# Substitutions in an antibody Fv against PTS fructose transporter subunit IIB

The target, *Enterococcus* PTS fructose transporter subunit IIB: MTKIVAVTACIAGIAHTYMAKANLEKFAKKKGLDIKVETQGAMGIENKLSISDVSEADVVIFAVDTNVSERGRFDGKPILTVGTSEVVKDGEETIDEAIALINK

The starting Fv, numbered sequentially along each chain: VH: QVQLQQSGPRLVRPSQTLSLTCAISGDSISREFSFLSWIRQSPSRGLEWLGRTLYHRGFENKYAVSVESRITVNPDTSRNQFTLQLNSVTPEDTALYYCARRVINLEELTDSEYWGQGTLVTVSS VL: QSALTQPASVSGSPGQSITISCTGTSSDIGGSTYVHWYQQHPDKAPKVLLYEDNIRASGVSSRFSGSKSGNTASLTISGLQAEDQADYHCQSILEDDVAVFGGGTKLTVL

Predicted structure:
């Protein structure tokens, strides 16, 4: 089963962080994919991805409007970087783009 | 359908505590991702954000630096209302005070905001 | 505390487009902050028009649009109508999740 890990982050706007997370989870579930989403924002880090979570992931999604904290955790993984607004508008396209990155 | 109704004194003496109440009908203040805010408006300073409490697995407060030593925002879920307390007021705290509620709906991916009617508070001897 | 800088007034004729600017320092308006826009008619509470730079609130006409470039956010109102005559306020949500308002702009529709 394809495994995705994601980070959603915006600085001041709580809405986009959690809306992006919800939309990624929705479309990953729709496609039968495993996803775990860490949020980084005004509420601090939630659902922090472990070393094993990242190691087992086939692809990483950064749905972010700011820098990702502890970005070194993701070194060596395929990473798709998109803005939070883009994910809120089209979560399915974001998931499809991440899947395509696995095959490159 | 969501309505915010403000109440509280219109005159407060210098050095006293200003207390205002905002009662909410049509929805719960403990709905996930509810922001409960206080804003004031004066001719000399315009709109001024004072602070808010946010419900996300509990209430968490943020305040403007200019008032953070004097301000408290208190949710009261049993009465479905929230209060502003501003300590040690001076005539410079004279303003039209508003409460506001913003809700982020994760199922519909919507973001809505409603304001109270405003309460004019005068701080004077 | 420094308010975001808005022009004190702007005017336009029905059918025209106008733009209201909102300028701050890089810490007040930038890639790490978000700008909201509010409309306020006389004796009424403000009503949100745009969230997060350019997202229209529910029920807000597509005549209202927003953008942000550098340290300046802009509200554009196209096809001006008489009911657009109001005060307009920008608000920035800063990196530490506190907010600051601009000084406000009075729009007159002639």
């Amino acid at each position: 089963m394809t495994k995705i890990v994601a980070v959603t982050a915006c600085i001041a706007g709580i809405a986009h962080t959690y809306m992006a997370k919800a939309n990624l989870e929705k479309f990953a579930k729709k496609k039968g994919l495993d996803i775990k989403v860490e949020t980084q924002g005004a509420m601090g880090i939630e659902n922090k991805l472990s070393i094993s979570d990242v190691s087992e992931a086939d692809v990483v999604i950064f749905a972010v409007d700011t820098n990702v904290s502890e970005r070194g955790r993701f070194d060596g993984k395929p990473i798709l970087t998109v803005g939070t607004s883009e994910v809120v508008k089209d979560g399915e396209e974001t998931i499809d783009e991440a899947i395509a990155l696995i095959n490159k | 359908q969501v309505q915010l109704q403000q109440s509280g004194p219109r005159l407060v003496r210098p050095s006293q505590t200003l207390s205002l109440t905002c009662a909410i009908s049509g929805d719960s203040i403990s709905r996930e991702f509810s922001f409960l805010s206080w804003i004031r408006q004066s001719p000399s300073r315009g709109l001024e954000w004072l602070g808010r409490t946010l419900y996300h697995r509990g209430f968490e407060n943020k305040y403007a630096v200019s008032v953070e030593s004097r301000i408290t925002v208190n949710p009261d879920t049993s009465r479905n209302q929230f209060t502003l307390q501003l300590n040690s007021v001076t005539p410079e705290d004279t303003a039209l005070y508003y409460c506001a509620r913003r809700v982020i709906n994760l199922e519909e991916l919507t973001d809505s905001e409603y304001w109270g009617q405003g309460t004019l508070v005068t701080v004077s001897s | 505390q420094s308010a975001l800088t808005q022009p004190a007034s702007v005017s336009g004729s029905p059918g025209q487009s106008i733009t209201i600017s909102c300028t701050g320092t890089s810490s007040d308006i930038g890639g790490s902050t978000y700008v909201h826009w509010y409309q306020q008619h006389p004796d009424k509470a403000p009503k949100v028009l745009l969230y997060e730079d350019n997202i229209r609130a529910s029920g807000v006409s597509s005549r209202f649009s927003g953008s942000k470039s550098g340290n300046t956010a802009s509200l554009t109102i196209s096809g001006l109508q008489a009911e657009d005559q109001a005060d307009y306020h920008c608000q920035s949500i800063l990196e530490d999740d506190v907010a600051v308002f601009g000084g406000g702009t009075k729009l007159t529709v002639l």

Every structure and effect described here comes from prediction, not measurement.

## VH R52->I, I104->M; VL S32->F, Y34->I

Does this candidate lose affinity relative to the starting Fv, our first template? Yes, predicted affinity falls sharply. In the template, VH I104 rests against target A15 and M19, VL S32 meets target I11, and VL Y34 hydrogen-bonds to target D65. Isoleucine cannot make that bond, but the candidate cannot be placed reliably on the target, so the cause remains open.

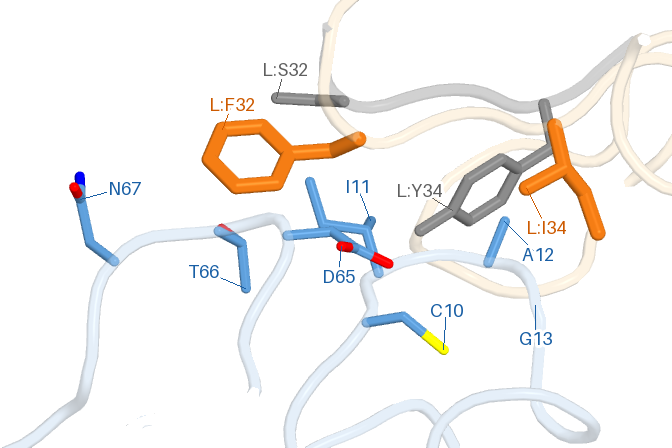
VL Y34->I and S32->F overlaid on the template's pose near target I11 and D65, with old side chains gray, new ones orange and target residues blue. Dashes in these pictures mark polar contacts in a single prediction; a bond that most other predictions lack is treated as absent in the text.

## VH L54->Y, H56->M, E60->Q, R102->W

Can these substitutions be regarded as beneficial? No, they are predicted to be detrimental. Methionine at VH 56 still lies against target Y18 and M43 but gives up histidine's hydrogen bond to target E46. That loss may outweigh new VL contacts with target A15 and M19, although the other substitutions could contribute.

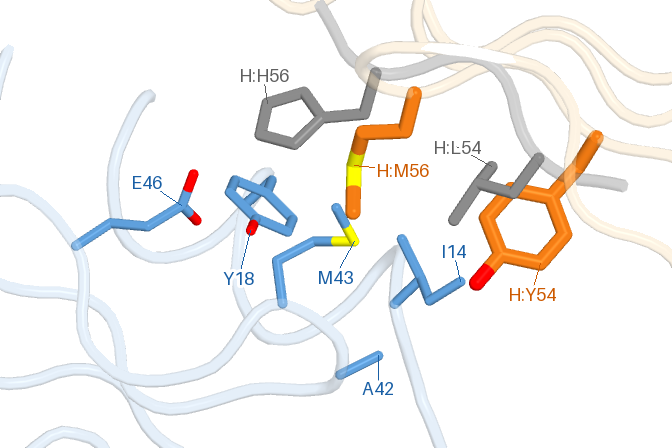
VH H56->M and L54->Y beside target I14, Y18, M43 and E46.

## VL E95->R

What's the verdict on this charge reversal? Neutral: modelled binding is about the same, and the template stays. Glutamate leans on target I11, whereas arginine only grazes I11 and A12. Neither that packing nor the charge seems to matter much here.

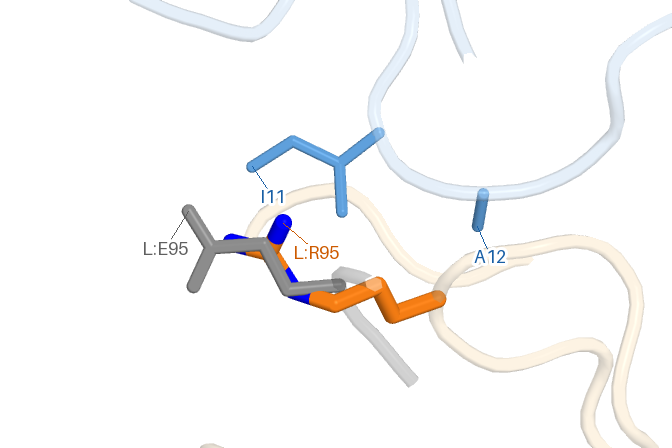
VL E95->R near target I11 and A12.

## VH L54->D, L106->R; VL Y34->V, I93->F

Is this candidate a weaker or stronger partner? Weaker, the prediction suggests. VH R106 forms a salt bridge with target E46 but abandons leucine's contact with target M19. The Fv shifts, VH H56 and R57 lose their own bonds to target E46, and VL V34 cannot bond to target D65. One new ion pair probably fails to repay these losses.

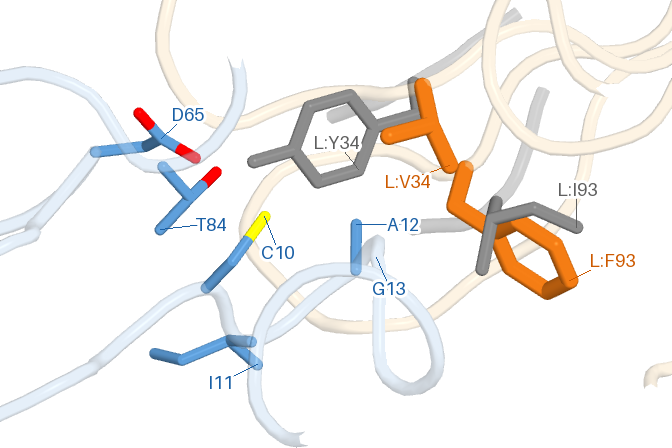
VL Y34->V and I93->F near target A12, G13 and D65.

## VH L54->I, E60->L; VL T33->N, I93->L

In which direction do these substitutions push binding? Nowhere much in the prediction, so the template is kept. VH I54 settles against target I14 and M43, and VH L60 against the same methionine. Meanwhile, VL 93 and Y34 let go of target A12, and the tyrosine's bond to target D65 disappears. Gains and losses may cancel.

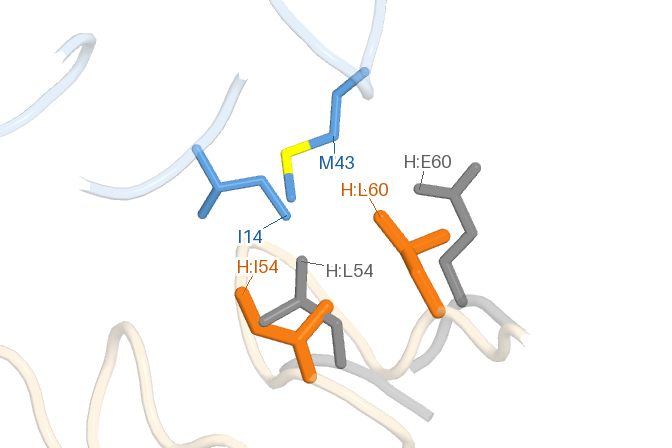
VH L54->I and E60->L beside target I14 and M43.

## VH F35->L, L54->F, S112->E; VL D53->N

Which way does affinity move with this set? Upward, as computed, and the candidate becomes the template. The smaller VH L35 eases away from target I14, while VH F54 presses on it where leucine had only brushed it. VL L94 gains a backbone hydrogen bond to target G13; VH E112 and VL N53 make no lasting contact. Relocating the aromatic ring may cover the hydrophobic target I14 better, though no substitution is tested alone.

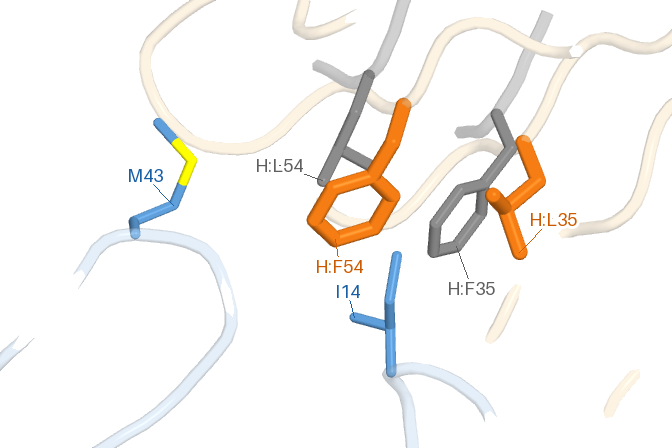
VH L54->F and F35->L beside target I14 and M43.

## VH F54->L, E60->S; VL S32->Y

Does this variant lose affinity? Yes, predicted affinity is lost. VH L54 still reaches target I14, and VL Y32 adds contact with target D65, but the short VH S60 scarcely reaches target M43, which glutamate lay against. Shrinking the two VH side chains plausibly leaves this nonpolar patch less covered.

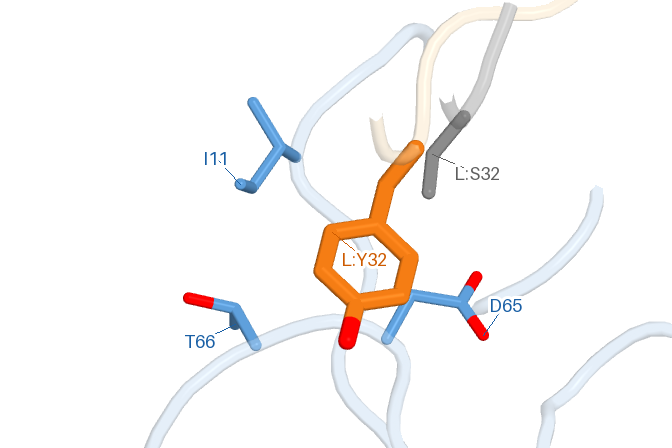
VL S32->Y near target I11, D65 and T66.

## VH F33->L, L109->V; VL D96->H

Can this set be called helpful for engaging the target? No, it is modelled as harmful. VH L33 keeps contact with target Y18, but valine at VH 109 seems too short to reproduce leucine's fit against target M19 and N23. The backbone bond from VL 96 moves from target G13 to A12, and VL L94 loses its own.

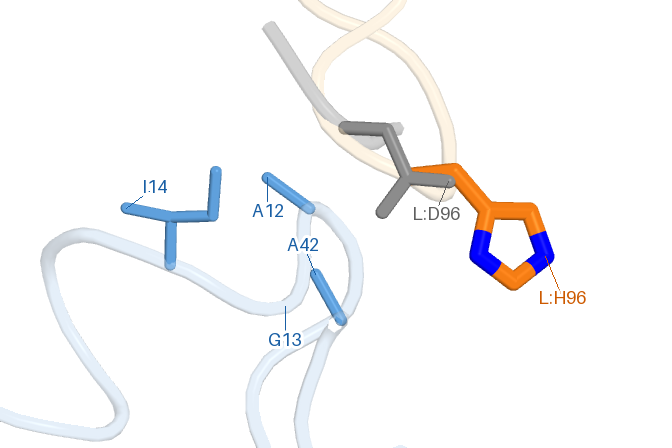
VL D96->H near target A12, G13 and I14.

## VH L35->K

What's the verdict on lysine here? Unfavourable, with much weaker predicted binding. Leucine lightly touches target I14, while lysine finds no steady partner. VL Y34 also loses a hydrogen bond to target H16, and VL L94 and D97 lose contacts with target G13. A charge beside this hydrophobic patch is probably costly to bury and unsettles its neighbours.

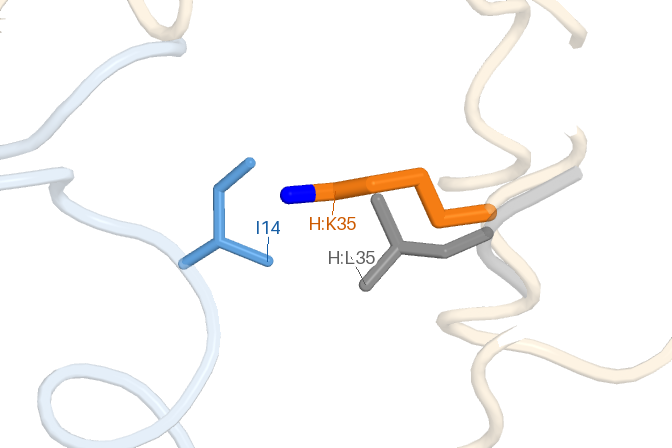
VH L35->K beside target I14.

## VH L106->F; VL S32->T, Y34->L

Is this a weaker or stronger partner? Far weaker, by prediction. VH F106 meets the same target residues as leucine, and VL T32 trades target I11 for D65. VL L34 stays against target A12 and H16 but lacks the hydroxyl to bond with that histidine. This loss, along with VL L94's backbone bond to target G13, may explain the drop.

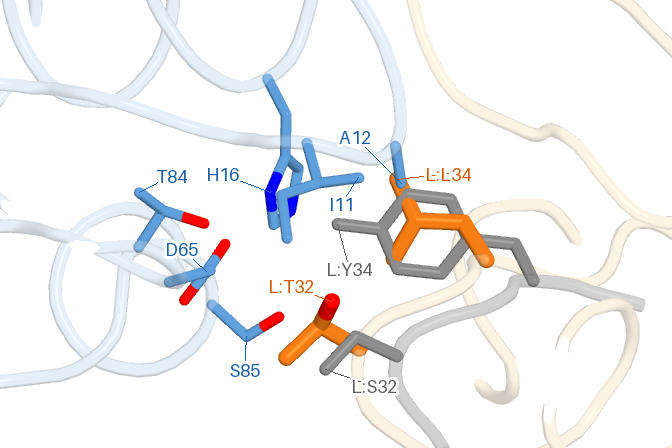
VL Y34->L and S32->T near target I11, H16 and D65.

## VH R52->K; VL L94->H, D96->Y

In which direction does this trio push binding? Steeply downward, as modelled. VH 52 skims target I14 either way. VL 94 and 96, however, both lose backbone bonds to target G13, and VL D97 releases target G13 and I14. The new rings may keep CDR-L3 from lying along this target loop: even backbone bonds depend on side chains fitting.

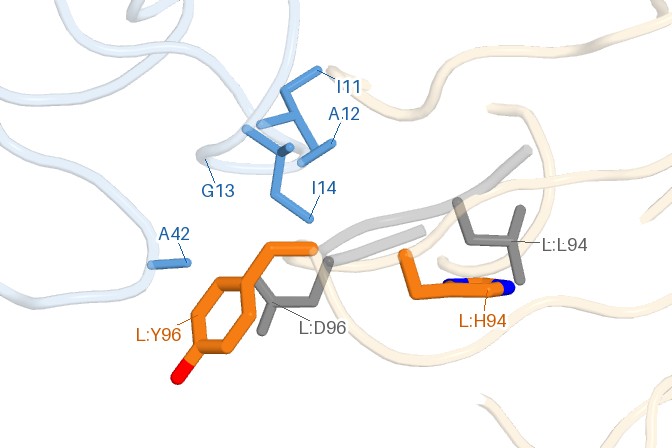
VL D96->Y and L94->H near target A12, G13 and I14.

## VL S32->E

Which way does affinity move with glutamate here? Upward in the prediction, making this the template. VL E32 keeps serine's contact with target I11 and extends to target D65, despite their like charges. VH L35 closes on target I14, VH L109 reaches target V88, and VL D96 gains a backbone bond to target A12 as VL L94 loses its bond to target G13. The benefit may come from this wider resettling.

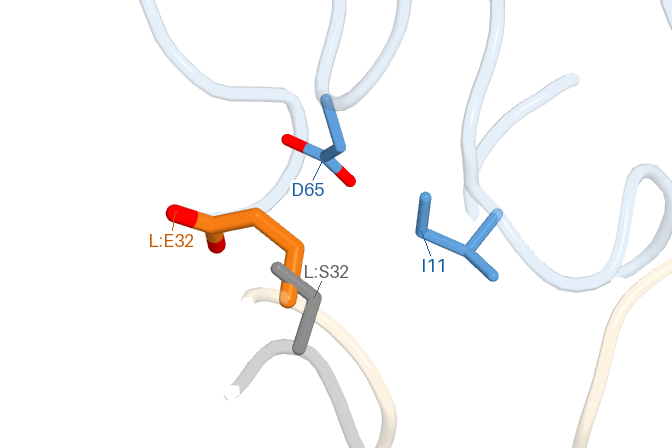
VL S32->E beside target I11 and D65.

## VH E60->S; VL I55->L, L94->T

Does this candidate give up affinity? Yes, a large loss is predicted. VL L55 gains contact with target H16, but VH S60 again slips from target M43, VH F54 leaves target Y18, and VL T94 loses leucine's light touch on target I11 and A12. Both candidates with VH S60 fare worse, hinting that length matters there.

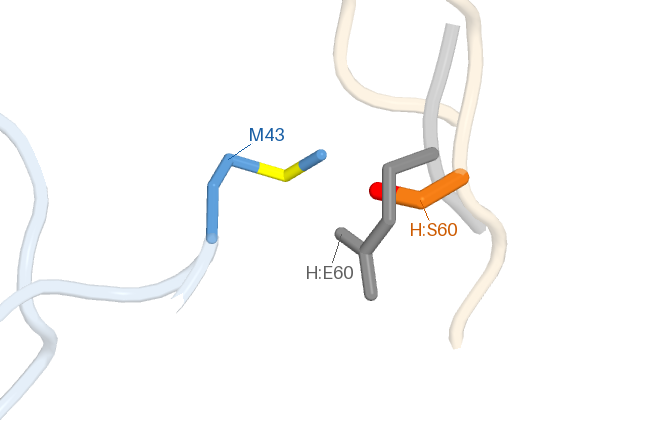
VH E60->S beside target M43.

## VH F54->L, N105->D; VL E32->K

Can these changes be considered beneficial? No, they are computed to be strongly detrimental. VH L54 misses target Y18, which phenylalanine reached, and VH D105 makes no stable contact. VL K32 might seem a natural match for target D65, yet it touches it without forming a salt bridge and leaves target I11. VL D96 and D97 also lose backbone bonds to target A12, so the blame may be shared.

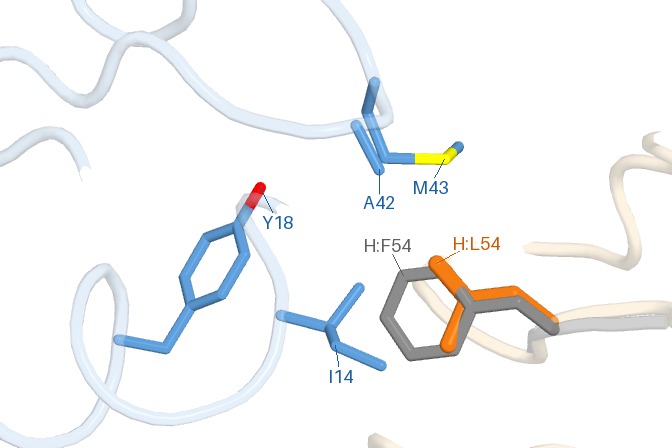
VH F54->L among target I14, Y18 and M43.

## VH D111->Q; VL G31->E, E32->Y

What's the verdict on this combination? Favourable: predicted binding improves, and it becomes the template. VL Y32 leaves target I11 but lies against target D65 without glutamate's repulsion. VH Q111, like aspartate, only brushes target A15 and M19, and VL E31 has no steady partner. Relieving repulsion may help, but VL Y32 also appeared in a weaker candidate and cannot take sole credit.

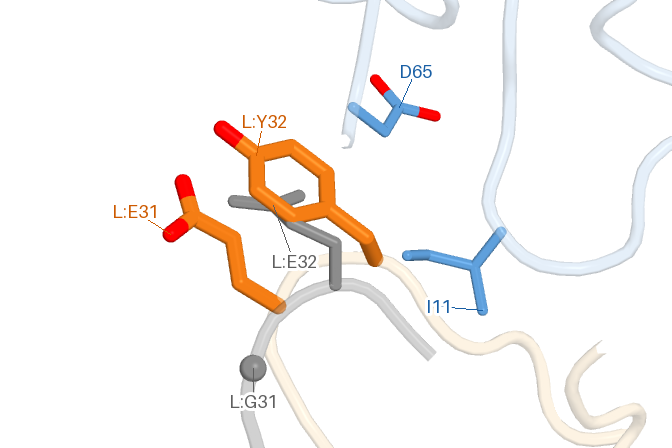
VL E32->Y and G31->E near target I11 and D65.

## VH Q111->H; VL Y32->V, E52->R

Is this variant a weaker or stronger partner? Much weaker, it appears from the prediction. VL R52 keeps a hydrogen bond to target H16 and adds one to S85, while VH H111 meets target M19. However, VL V32 trades target D65 for I11, and VH L35, F54 and E60 lose target I14, Y18 and M43, respectively. New hydrogen bonds seemingly cannot replace that packing.

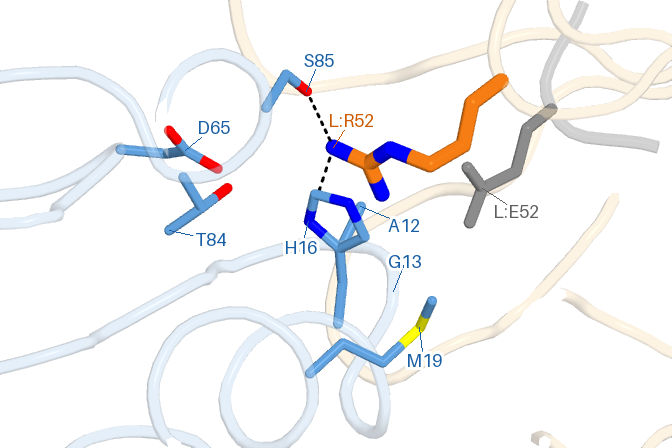
VL E52->R near target H16, D65 and S85.

## What this target wants

The best design carries VH F35->L, L54->F, D111->Q and S112->E with VL G31->E, S32->Y and D53->N, and is predicted to bind far better than the starting Fv.

Its sequence: VH: QVQLQQSGPRLVRPSQTLSLTCAISGDSISREFSLLSWIRQSPSRGLEWLGRTFYHRGFENKYAVSVESRITVNPDTSRNQFTLQLNSVTPEDTALYYCARRVINLEELTQEEYWGQGTLVTVSS VL: QSALTQPASVSGSPGQSITISCTGTSSDIGEYTYVHWYQQHPDKAPKVLLYENNIRASGVSSRFSGSKSGNTASLTISGLQAEDQADYHCQSILEDDVAVFGGGTKLTVL

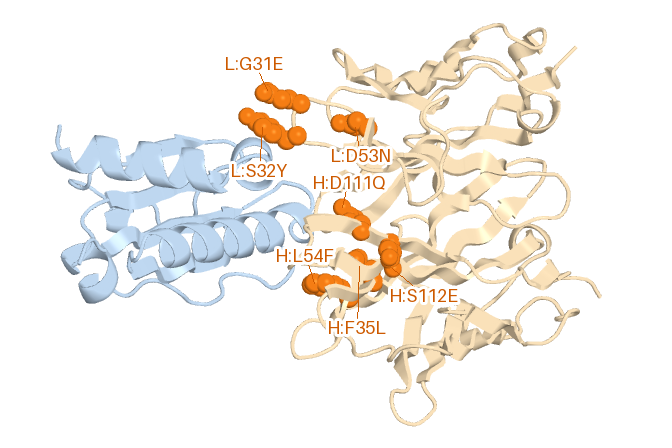
The final complex, with the target pale blue, the binder pale orange and side chains that differ from the start as orange spheres.

The predictions favour hydrophobic cover from VH: L35 and an aromatic F54 on target I14, F33 on target Y18, a long side chain at VH 60 against target M43, and VH I104, L106 and L109 around target M19. Alongside, VH H56 and R57 offer target E46 a hydrogen bond and a positive charge.

From VL, they favour Y34 and E52 hydrogen-bonding to target H16, tyrosine at VL 32 against target D65, and a CDR-L3 shape that lets VL D96 and D97 pair with the backbone of target A12.

The clearest thing to avoid is lysine at VH 35. Shortening VH 54, 60 or 109, replacing VL Y34, and placing rings at VL 94 or 96 or arginine at VL 52 also look unfavourable, though that evidence comes only from combined substitutions.